Engineer: What chemical problem does a binder face on this bacterial enzyme, 2-amino-4-hydroxy-6-hydroxymethyldihydropteridine pyrophosphokinase?

Analyst: Its surface mixes greasy side chains with charged ones, so a binder has to bury hydrocarbon while leaving each charge access to water or a partner. Every structure and binding outcome here comes from computation, and none from measurement.

Engineer: The target sequence is: MIVQSSIAFIGIGSNLGDKLYNCRFSIDKINQLPGCHVTACSALLKTEPEGVTGQDWYANCVAQVTTTQSPSQLLKGLMGIESDMGRIRKKRWEARVIDLDILLFGQEIIEYNNLIIPHLLLHKRRFVLEPLVQLAPDLVHPVLRLTISQLLSKLPIPPYGGTVVALEEER

The starting minibinder is: QELSLEELQERLNRYLNVMLRAGASDADMQDFVDLFQEANGVDFRFERYYGEDGDEYLRVYPDDDAAARR

Predicted starting complex, target first:
Amino acid sequence: MIVQSSIAFIGIGSNLGDKLYNCRFSIDKINQLPGCHVTACSALLKTEPEGVTGQDWYANCVAQVTTTQSPSQLLKGLMGIESDMGRIRKKRWEARVIDLDILLFGQEIIEYNNLIIPHLLLHKRRFVLEPLVQLAPDLVHPVLRLTISQLLSKLPIPPYGGTVVALEEER
Amino acid sequence: QELSLEELQERLNRYLNVMLRAGASDADMQDFVDLFQEANGVDFRFERYYGEDGDEYLRVYPDDDAAARR
């Protein structure tokens, strides 16, 4: 059997409940998706929302995943994990325990209404670029044609609003 | 692989309209254009316009003024 695989990078964020557990649990669930294997994870970062009253801090990391699924199949799997981990639904607003985003999928450029790869604003988000550079500093953004390291170097140098929180090592 | 000017314009135009539909600000889109131009060595600009349906759209085209500013 010949099975082609791709390397995808999944952005992971949690700002509700036990944020470290939520991130770790989601990584385990991603590793259980058909044809998917988590091959590396970044350190967990703590990020603070600027100027937003009432919003808690985020735990953020990135998982590197080898997958035989298509980008659309992977998206469906990730949405399933988000749903299973508990969506708090209220009449005026929704809150999620976990956010899972496809940041990059090989060198694919996908521009469908419900799937955009590379992820929008990836190039502007320090909380994405810092964990991503830990995994793949030389990876080229297929649209911008700059490496992850180059993109990170172009961000303003504010004090990062949180500290890097060491996550217990997982596969 | 080198892309032609027309291919770069088309790619940037598609991506910017996706960004617009997703709620990106003009500043966010301009930052993306700036990086795209730096990486590819060509100058583009974009303009918003309103369609007959009242929705916003983008048009991307070469930025001849950037060349003149040299």

What does Y15→P do, in the binder's first helix?

Analyst: Predicted affinity falls, so the start remains the parent sequence, the one each new variant builds on and is compared with. Proline tends to disrupt helices, but neither sequence docks reliably enough to test that explanation.

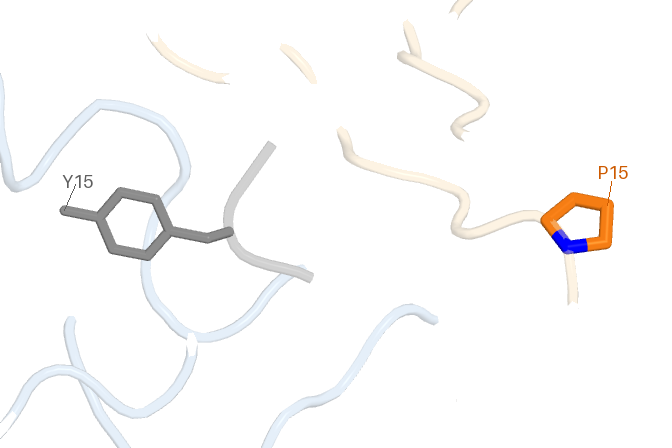
Y15→P, with the old binder overlaid on the new pose and no target residue near enough to draw; close-ups show old side chains in gray, new ones in orange and target residues in blue. Throughout, dashed lines are the polar contacts of just the one model drawn; only those that persist from model to model count as bonds in the text.

Engineer: How about F36→V, E38→R and A39→E in the second helix?

Analyst: This is a poorer predicted binder, and it is dropped. It shrinks an aromatic side chain, reverses one charge and adds another. The placement on the target stays uncertain, so contacts offer no explanation.

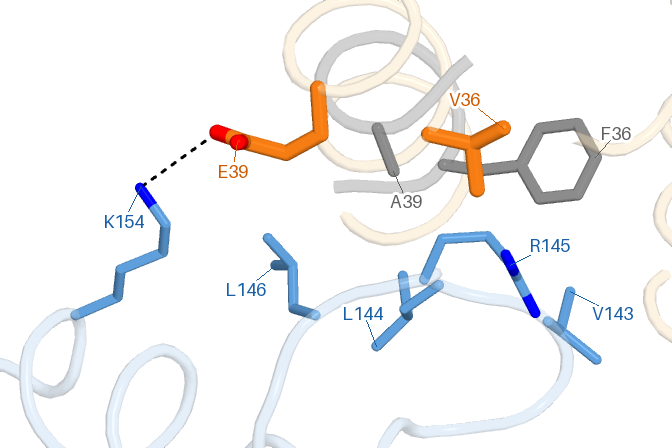
A39→E and F36→V, with target V143, L144, R145, L146 and K154.

Engineer: And R11→K in the first helix, with F32→Y, F36→H and A39→L in the second?

Analyst: The modelled interaction gets weaker, and the parent sequence stays. Both phenylalanines give way to more polar rings, but without a dependable pose I can't single out a cause.

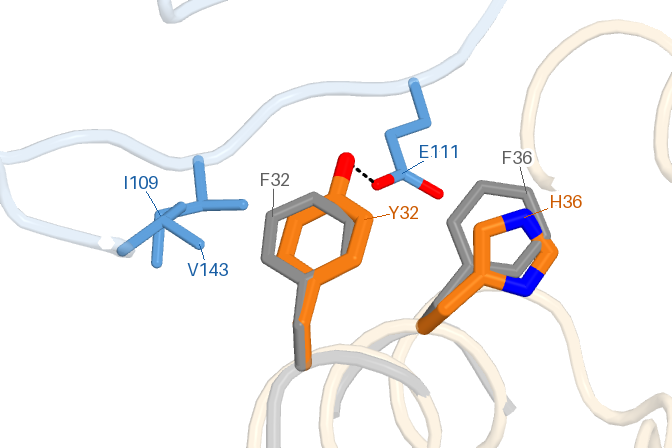
F32→Y and F36→H, with the old binder overlaid on the new pose and target I109, E111 and V143 drawn.

Engineer: What about R14→V and Y15→A in the first helix, plus D28→N and D31→M in the second?

Analyst: Together they are predicted to be harmful and are set aside. Three charges and a large ring disappear, and there is still no trustworthy complex to interpret.

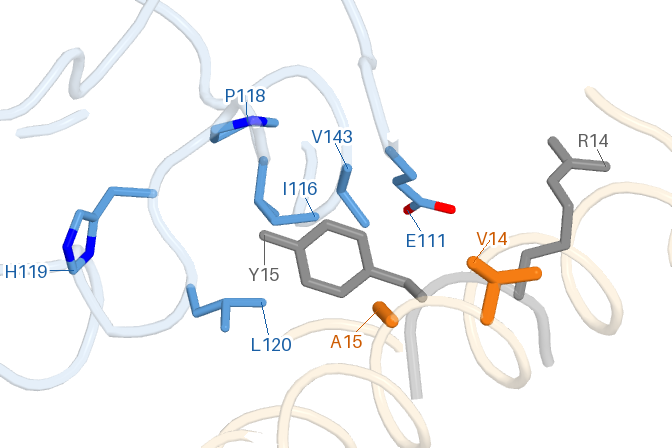
Y15→A and R14→V, with target E111, I116, P118, H119, L120 and V143.

Engineer: What happens with V18→L and A22→H, a turn apart on the first helix?

Analyst: Predicted affinity rises, and this becomes the parent sequence. A credible pose now appears, with the binder's L18 against target E111 and I116, and its H22 against I116 and L120. The longer side chains plausibly reach a greasy patch that valine and alanine cover poorly, though their contributions can't be separated.

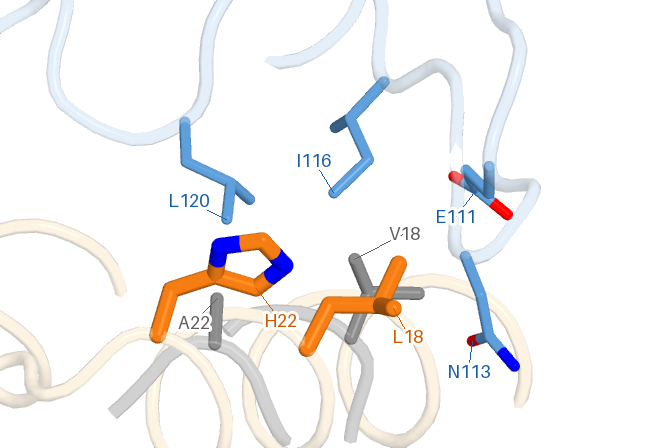
V18→L and A22→H, with target E111, N113, I116 and L120.

Engineer: And A39→G alone, late in the second helix?

Analyst: The modelled interaction gets much stronger, and the glycine is carried forward. Alanine only grazes target L144 and R145, and glycine is similarly distant from those and L146. The gains are among its binder neighbors: L35 meets target L151, E38 rests on L146, and N40 hydrogen-bonds to the backbone of V143. Meanwhile the binder's Y15 loses a hydrogen bond to the backbone of target P118, and H22 leaves I116. I infer that removing the methyl group, or freeing the backbone, lets this end of the helix settle against the target loop.

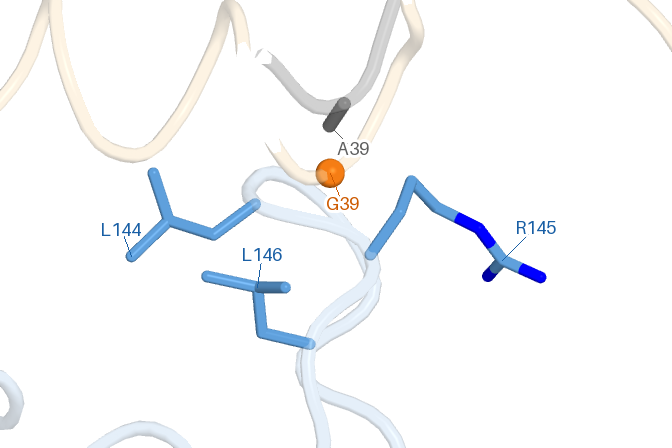
A39→G, with target L144, R145 and L146.

Engineer: What does L18→P do in the first helix?

Analyst: It is predicted to destabilize the complex severely, so leucine stays. Leucine lies against target E111, whereas proline touches I116 and L120, and the binder's Y15 also picks up I116. The likely cost is to the helix itself, since proline lacks the amide hydrogen that helical bonding needs.

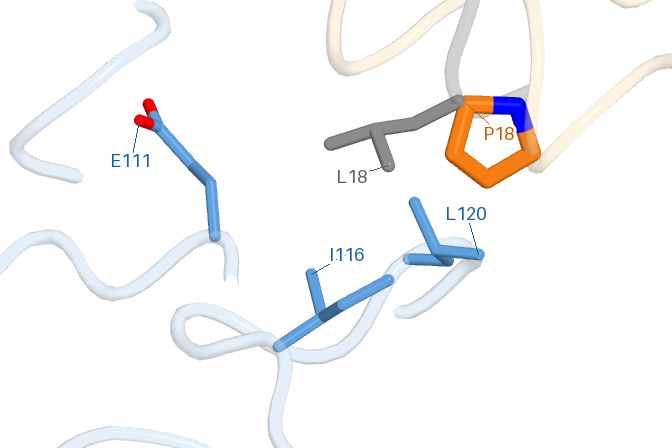
L18→P, with target E111, I116 and L120.

Engineer: Take L18→V and M19→E in the first helix, with F32→S and F36→W in the second.

Analyst: Predicted affinity falls sharply, and the variant is discarded. The binder's F32 covers target H123, V143 and L144, while serine merely brushes H123 and K124. Glutamate gives up M19's packing on target L120, although V18 moves there from E111. W36 still reaches V143 and L144. Binder R11 gains a salt bridge to E111, but Y15, H22 and D28 lose packing. Stripping nonpolar surface from both helices is a plausible cause.

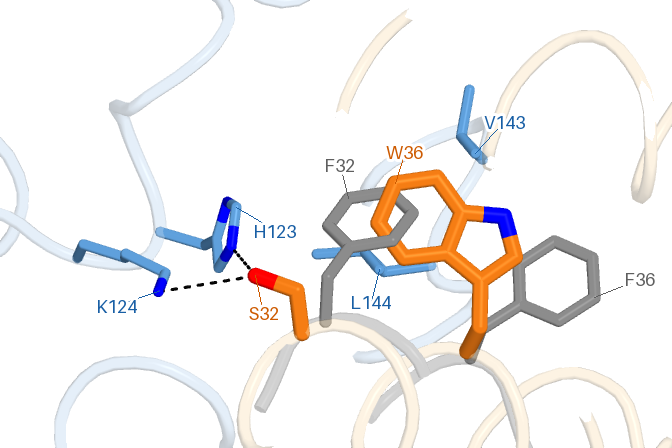
F32→S and F36→W, with target H123, K124, V143 and L144.

Engineer: What about just D31→S in the second helix?

Analyst: It is predicted to be harmless, with no clear gain, so the parent sequence keeps aspartate. The salt bridge to target K124 disappears, leaving serine at the fringe of H123 and K124, and binder R11 slips off I109. That ion pair seems dispensable, perhaps because water competes well for both charges.

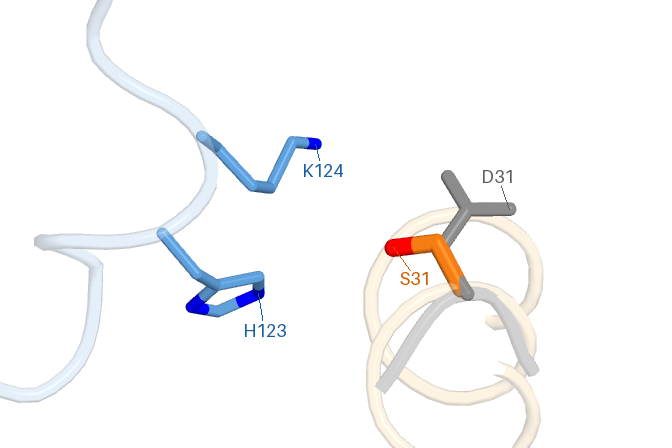
D31→S, with target H123 and K124.

Engineer: And Y15→F in the first helix with F36→L in the second?

Analyst: That is a far poorer predicted binder, and neither mutation is kept. The binder's Y15 contacts target I109, E111, L120 and V143 and hydrogen-bonds to the backbone of I117. Phenylalanine, lacking the hydroxyl, retains only L120. At 36, leucine scarcely reaches V143 and L144, which the ring covers. Either loss could be responsible, or both.

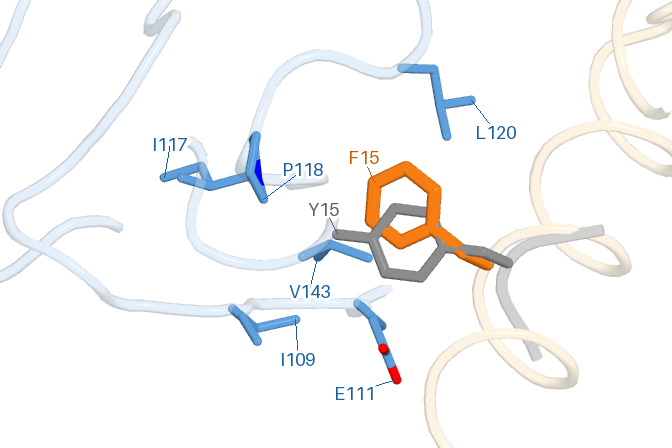
Y15→F, with target I109, E111, I117, P118, L120 and V143.

Engineer: How do L18→R and H22→R fare on the first helix?

Analyst: Predicted affinity is essentially unchanged, and the parent sequence stands. The binder's R18 keeps leucine's contact with target E111, adds a salt bridge and a hydrogen bond to its backbone, and reaches I116. R22 takes over histidine's place on L120. Arginine's long stem can evidently supply packing. Elsewhere binder R11 loses I109 and V143, and F32 loses V143, which may offset the additions.

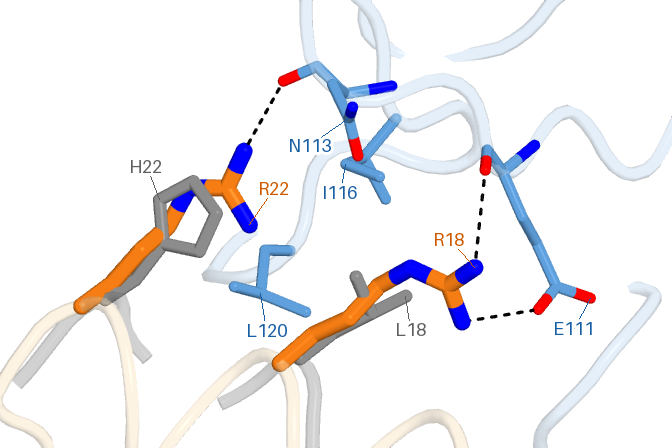
L18→R and H22→R, with target E111, N113, I116 and L120.

Engineer: What about M19→L in the first helix and N40→W at the end of the second?

Analyst: The modelled interaction holds about level, so they aren't adopted. Leucine sits on target L120 as methionine does. Tryptophan, like asparagine, lies against R145 and hydrogen-bonds to the backbone of V143. Binder E2 gains a salt bridge to R145 and L18 reaches L120, while R11 loses I109 and F32 loses V143. Both positions seem to tolerate replacements that preserve their contacts.

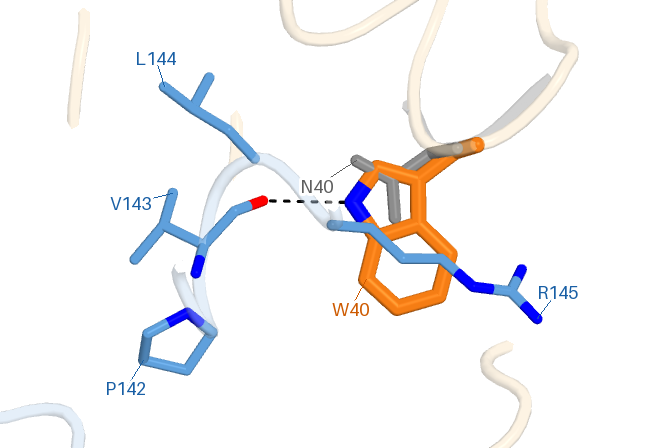
N40→W, with target P142, V143, L144 and R145.

Engineer: Consider L18→N in the first helix, with E38→H and G39→S in the second.

Analyst: The set is predicted to be very harmful and is rejected. Asparagine shifts from target E111 to the greasy I116 and L120, a poor match for an amide. Histidine forfeits E38's salt bridge to K154 and its packing on L146. Serine bonds to the backbone of L144 and touches R145, and binder D28 gains a backbone hydrogen bond to H123. However, binder N40 loses V143 and R145, and L35 loses L151. That fits a preference for glycine at 39, without isolating it.

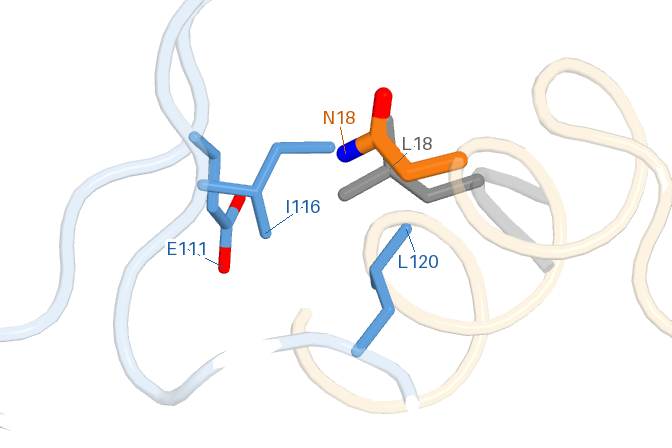
L18→N, with target E111, I116 and L120.

Engineer: And R14→L and L18→M in the first helix, with D31→Y and F36→H in the second?

Analyst: Predicted affinity hardly moves, leaving the parent sequence in place. Leucine surrenders R14's salt bridge to target E111, while methionine keeps E111 and adds I116. Tyrosine trades D31's salt bridge for packing on H123 and K124, and histidine holds V143 but not L144. Binder Y15 gains hydrogen bonds to the backbone of P118 and H119, while R11, D28 and L35 lose some packing. Gains and losses may cancel.

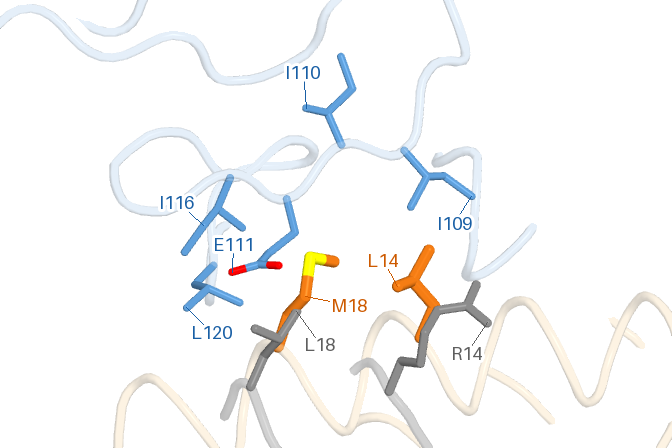
L18→M and R14→L, with target I109, I110, E111, I116 and L120.

Engineer: What of L8→A and Y15→T in the first helix, with Y61→I in the second strand?

Analyst: They are predicted to stabilize the complex, and all three enter the parent sequence. Threonine replaces tyrosine's broad packing and its bond to the I117 backbone with a hydrogen bond to target E111, and binder H22 regains I116. A smaller residue may let the helix seat differently. Positions 8 and 61 have no lasting target contact before or after, but could act through the fold, so threonine can't take sole credit.

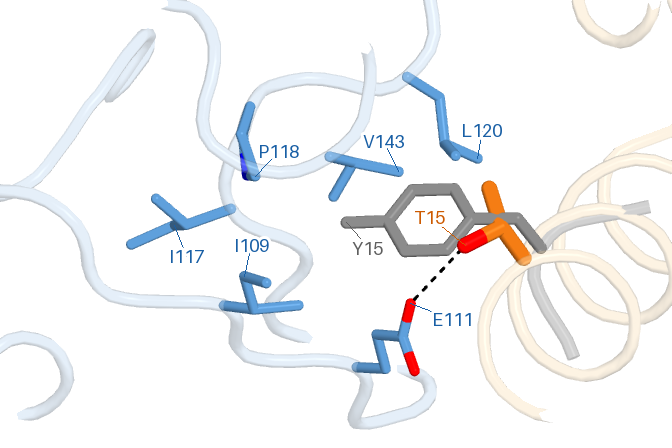
Y15→T, with target I109, E111, I117, P118, L120 and V143.

Engineer: What happens with L18→A in the first helix, and D31→N, F32→A and N40→Y in the second?

Analyst: The modelled interaction gets far weaker, so the parent sequence is retained. No reliable pose survives. In the parent, L18 covers target E111 and I116, D31 pairs with K124, F32 covers H123, V143 and L144, and N40 holds V143 and R145. Earlier variants tolerate changes at 31 and 40, so I suspect the two truncations to alanine.

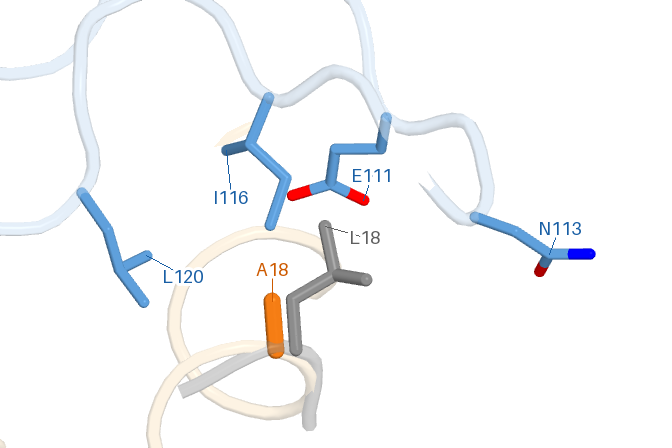
L18→A, with target E111, N113, I116 and L120.

Engineer: And A27→D, M29→I, D31→S and V33→N, all in the second helix?

Analyst: This is a better predicted binder and becomes the parent sequence. Unlike alanine, D27 reaches the target, forming a salt bridge to K124 as positions 28 and 31 give theirs up. Binder D28 now rests on L121 and makes a backbone hydrogen bond to H123, and F36 gains packing on L144. Positions 29 and 33 still make no steady contact. D31→S alone is neutral in an earlier parent, so moving the charge to 27 may help, though nothing isolates that.

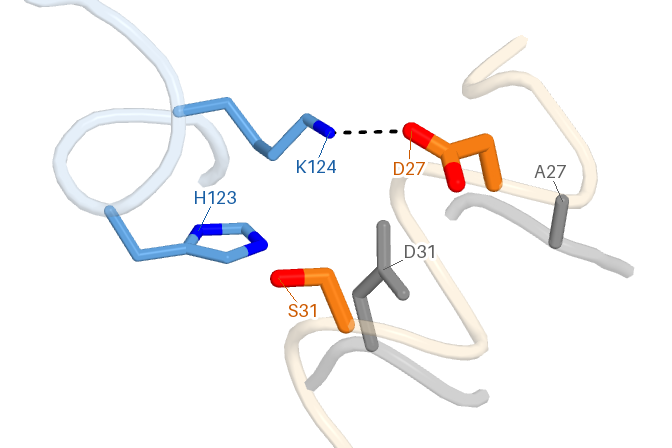
D31→S and A27→D, with target H123 and K124.

Engineer: What does R11→L do in the first helix?

Analyst: It is predicted to be neutral, so arginine stays. Both side chains lie against target I109 and V143, suggesting that hydrocarbon matters more than charge here. Binder E38 loses its packing on L146 at no evident cost.

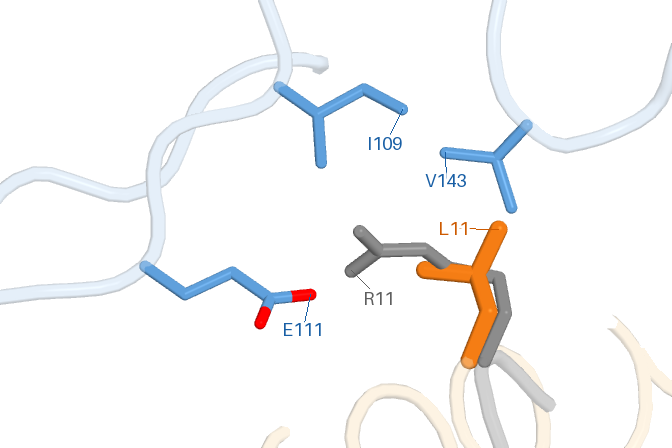
R11→L, with target I109, E111 and V143.

Engineer: Which design comes out best overall?

Analyst: It carries L8→A, Y15→T, V18→L, A22→H, A27→D, M29→I, D31→S, V33→N, A39→G and Y61→I. Its predicted affinity is far above that of the start, and its interface is modelled with confidence.

Its sequence is: QELSLEEAQERLNRTLNLMLRHGASDDDIQSFNDLFQEGNGVDFRFERYYGEDGDEYLRVIPDDDAAARR

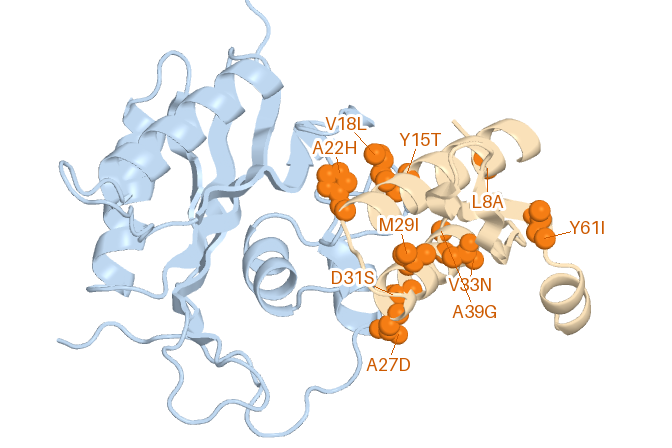
The whole final complex, with the target in pale blue, the binder in pale orange and side chains that differ from the start as orange spheres.

Engineer: So what does this target want from a binder?

Analyst: The predictions favor two helices covering its hydrophobic patches. On the binder's first helix, they favor long side chains at 18, 19 and 22 over target I116 and L120, and a hydrocarbon stretch at 11 over I109 and V143. On the second, F32 and F36 cover target V143 and L144, while L35 extends to L146 and L151. Glycine at 39 is the only improvement traced to a single mutation, and it comes with N40 bonding to the target's backbone.

Around that packing, the favored design has polar partners: binder R14 and T15 for target E111, R21 for N113, D27 for K124, and E38 for K154. Extra salt bridges don't reliably raise predicted affinity.

The predictions argue against proline within the first helix. More tentatively, since these come in combinations, they disfavor small residues at 32, short ones at 18, an acid at 19, a side chain at 39, and pairing phenylalanine at 15 with leucine at 36.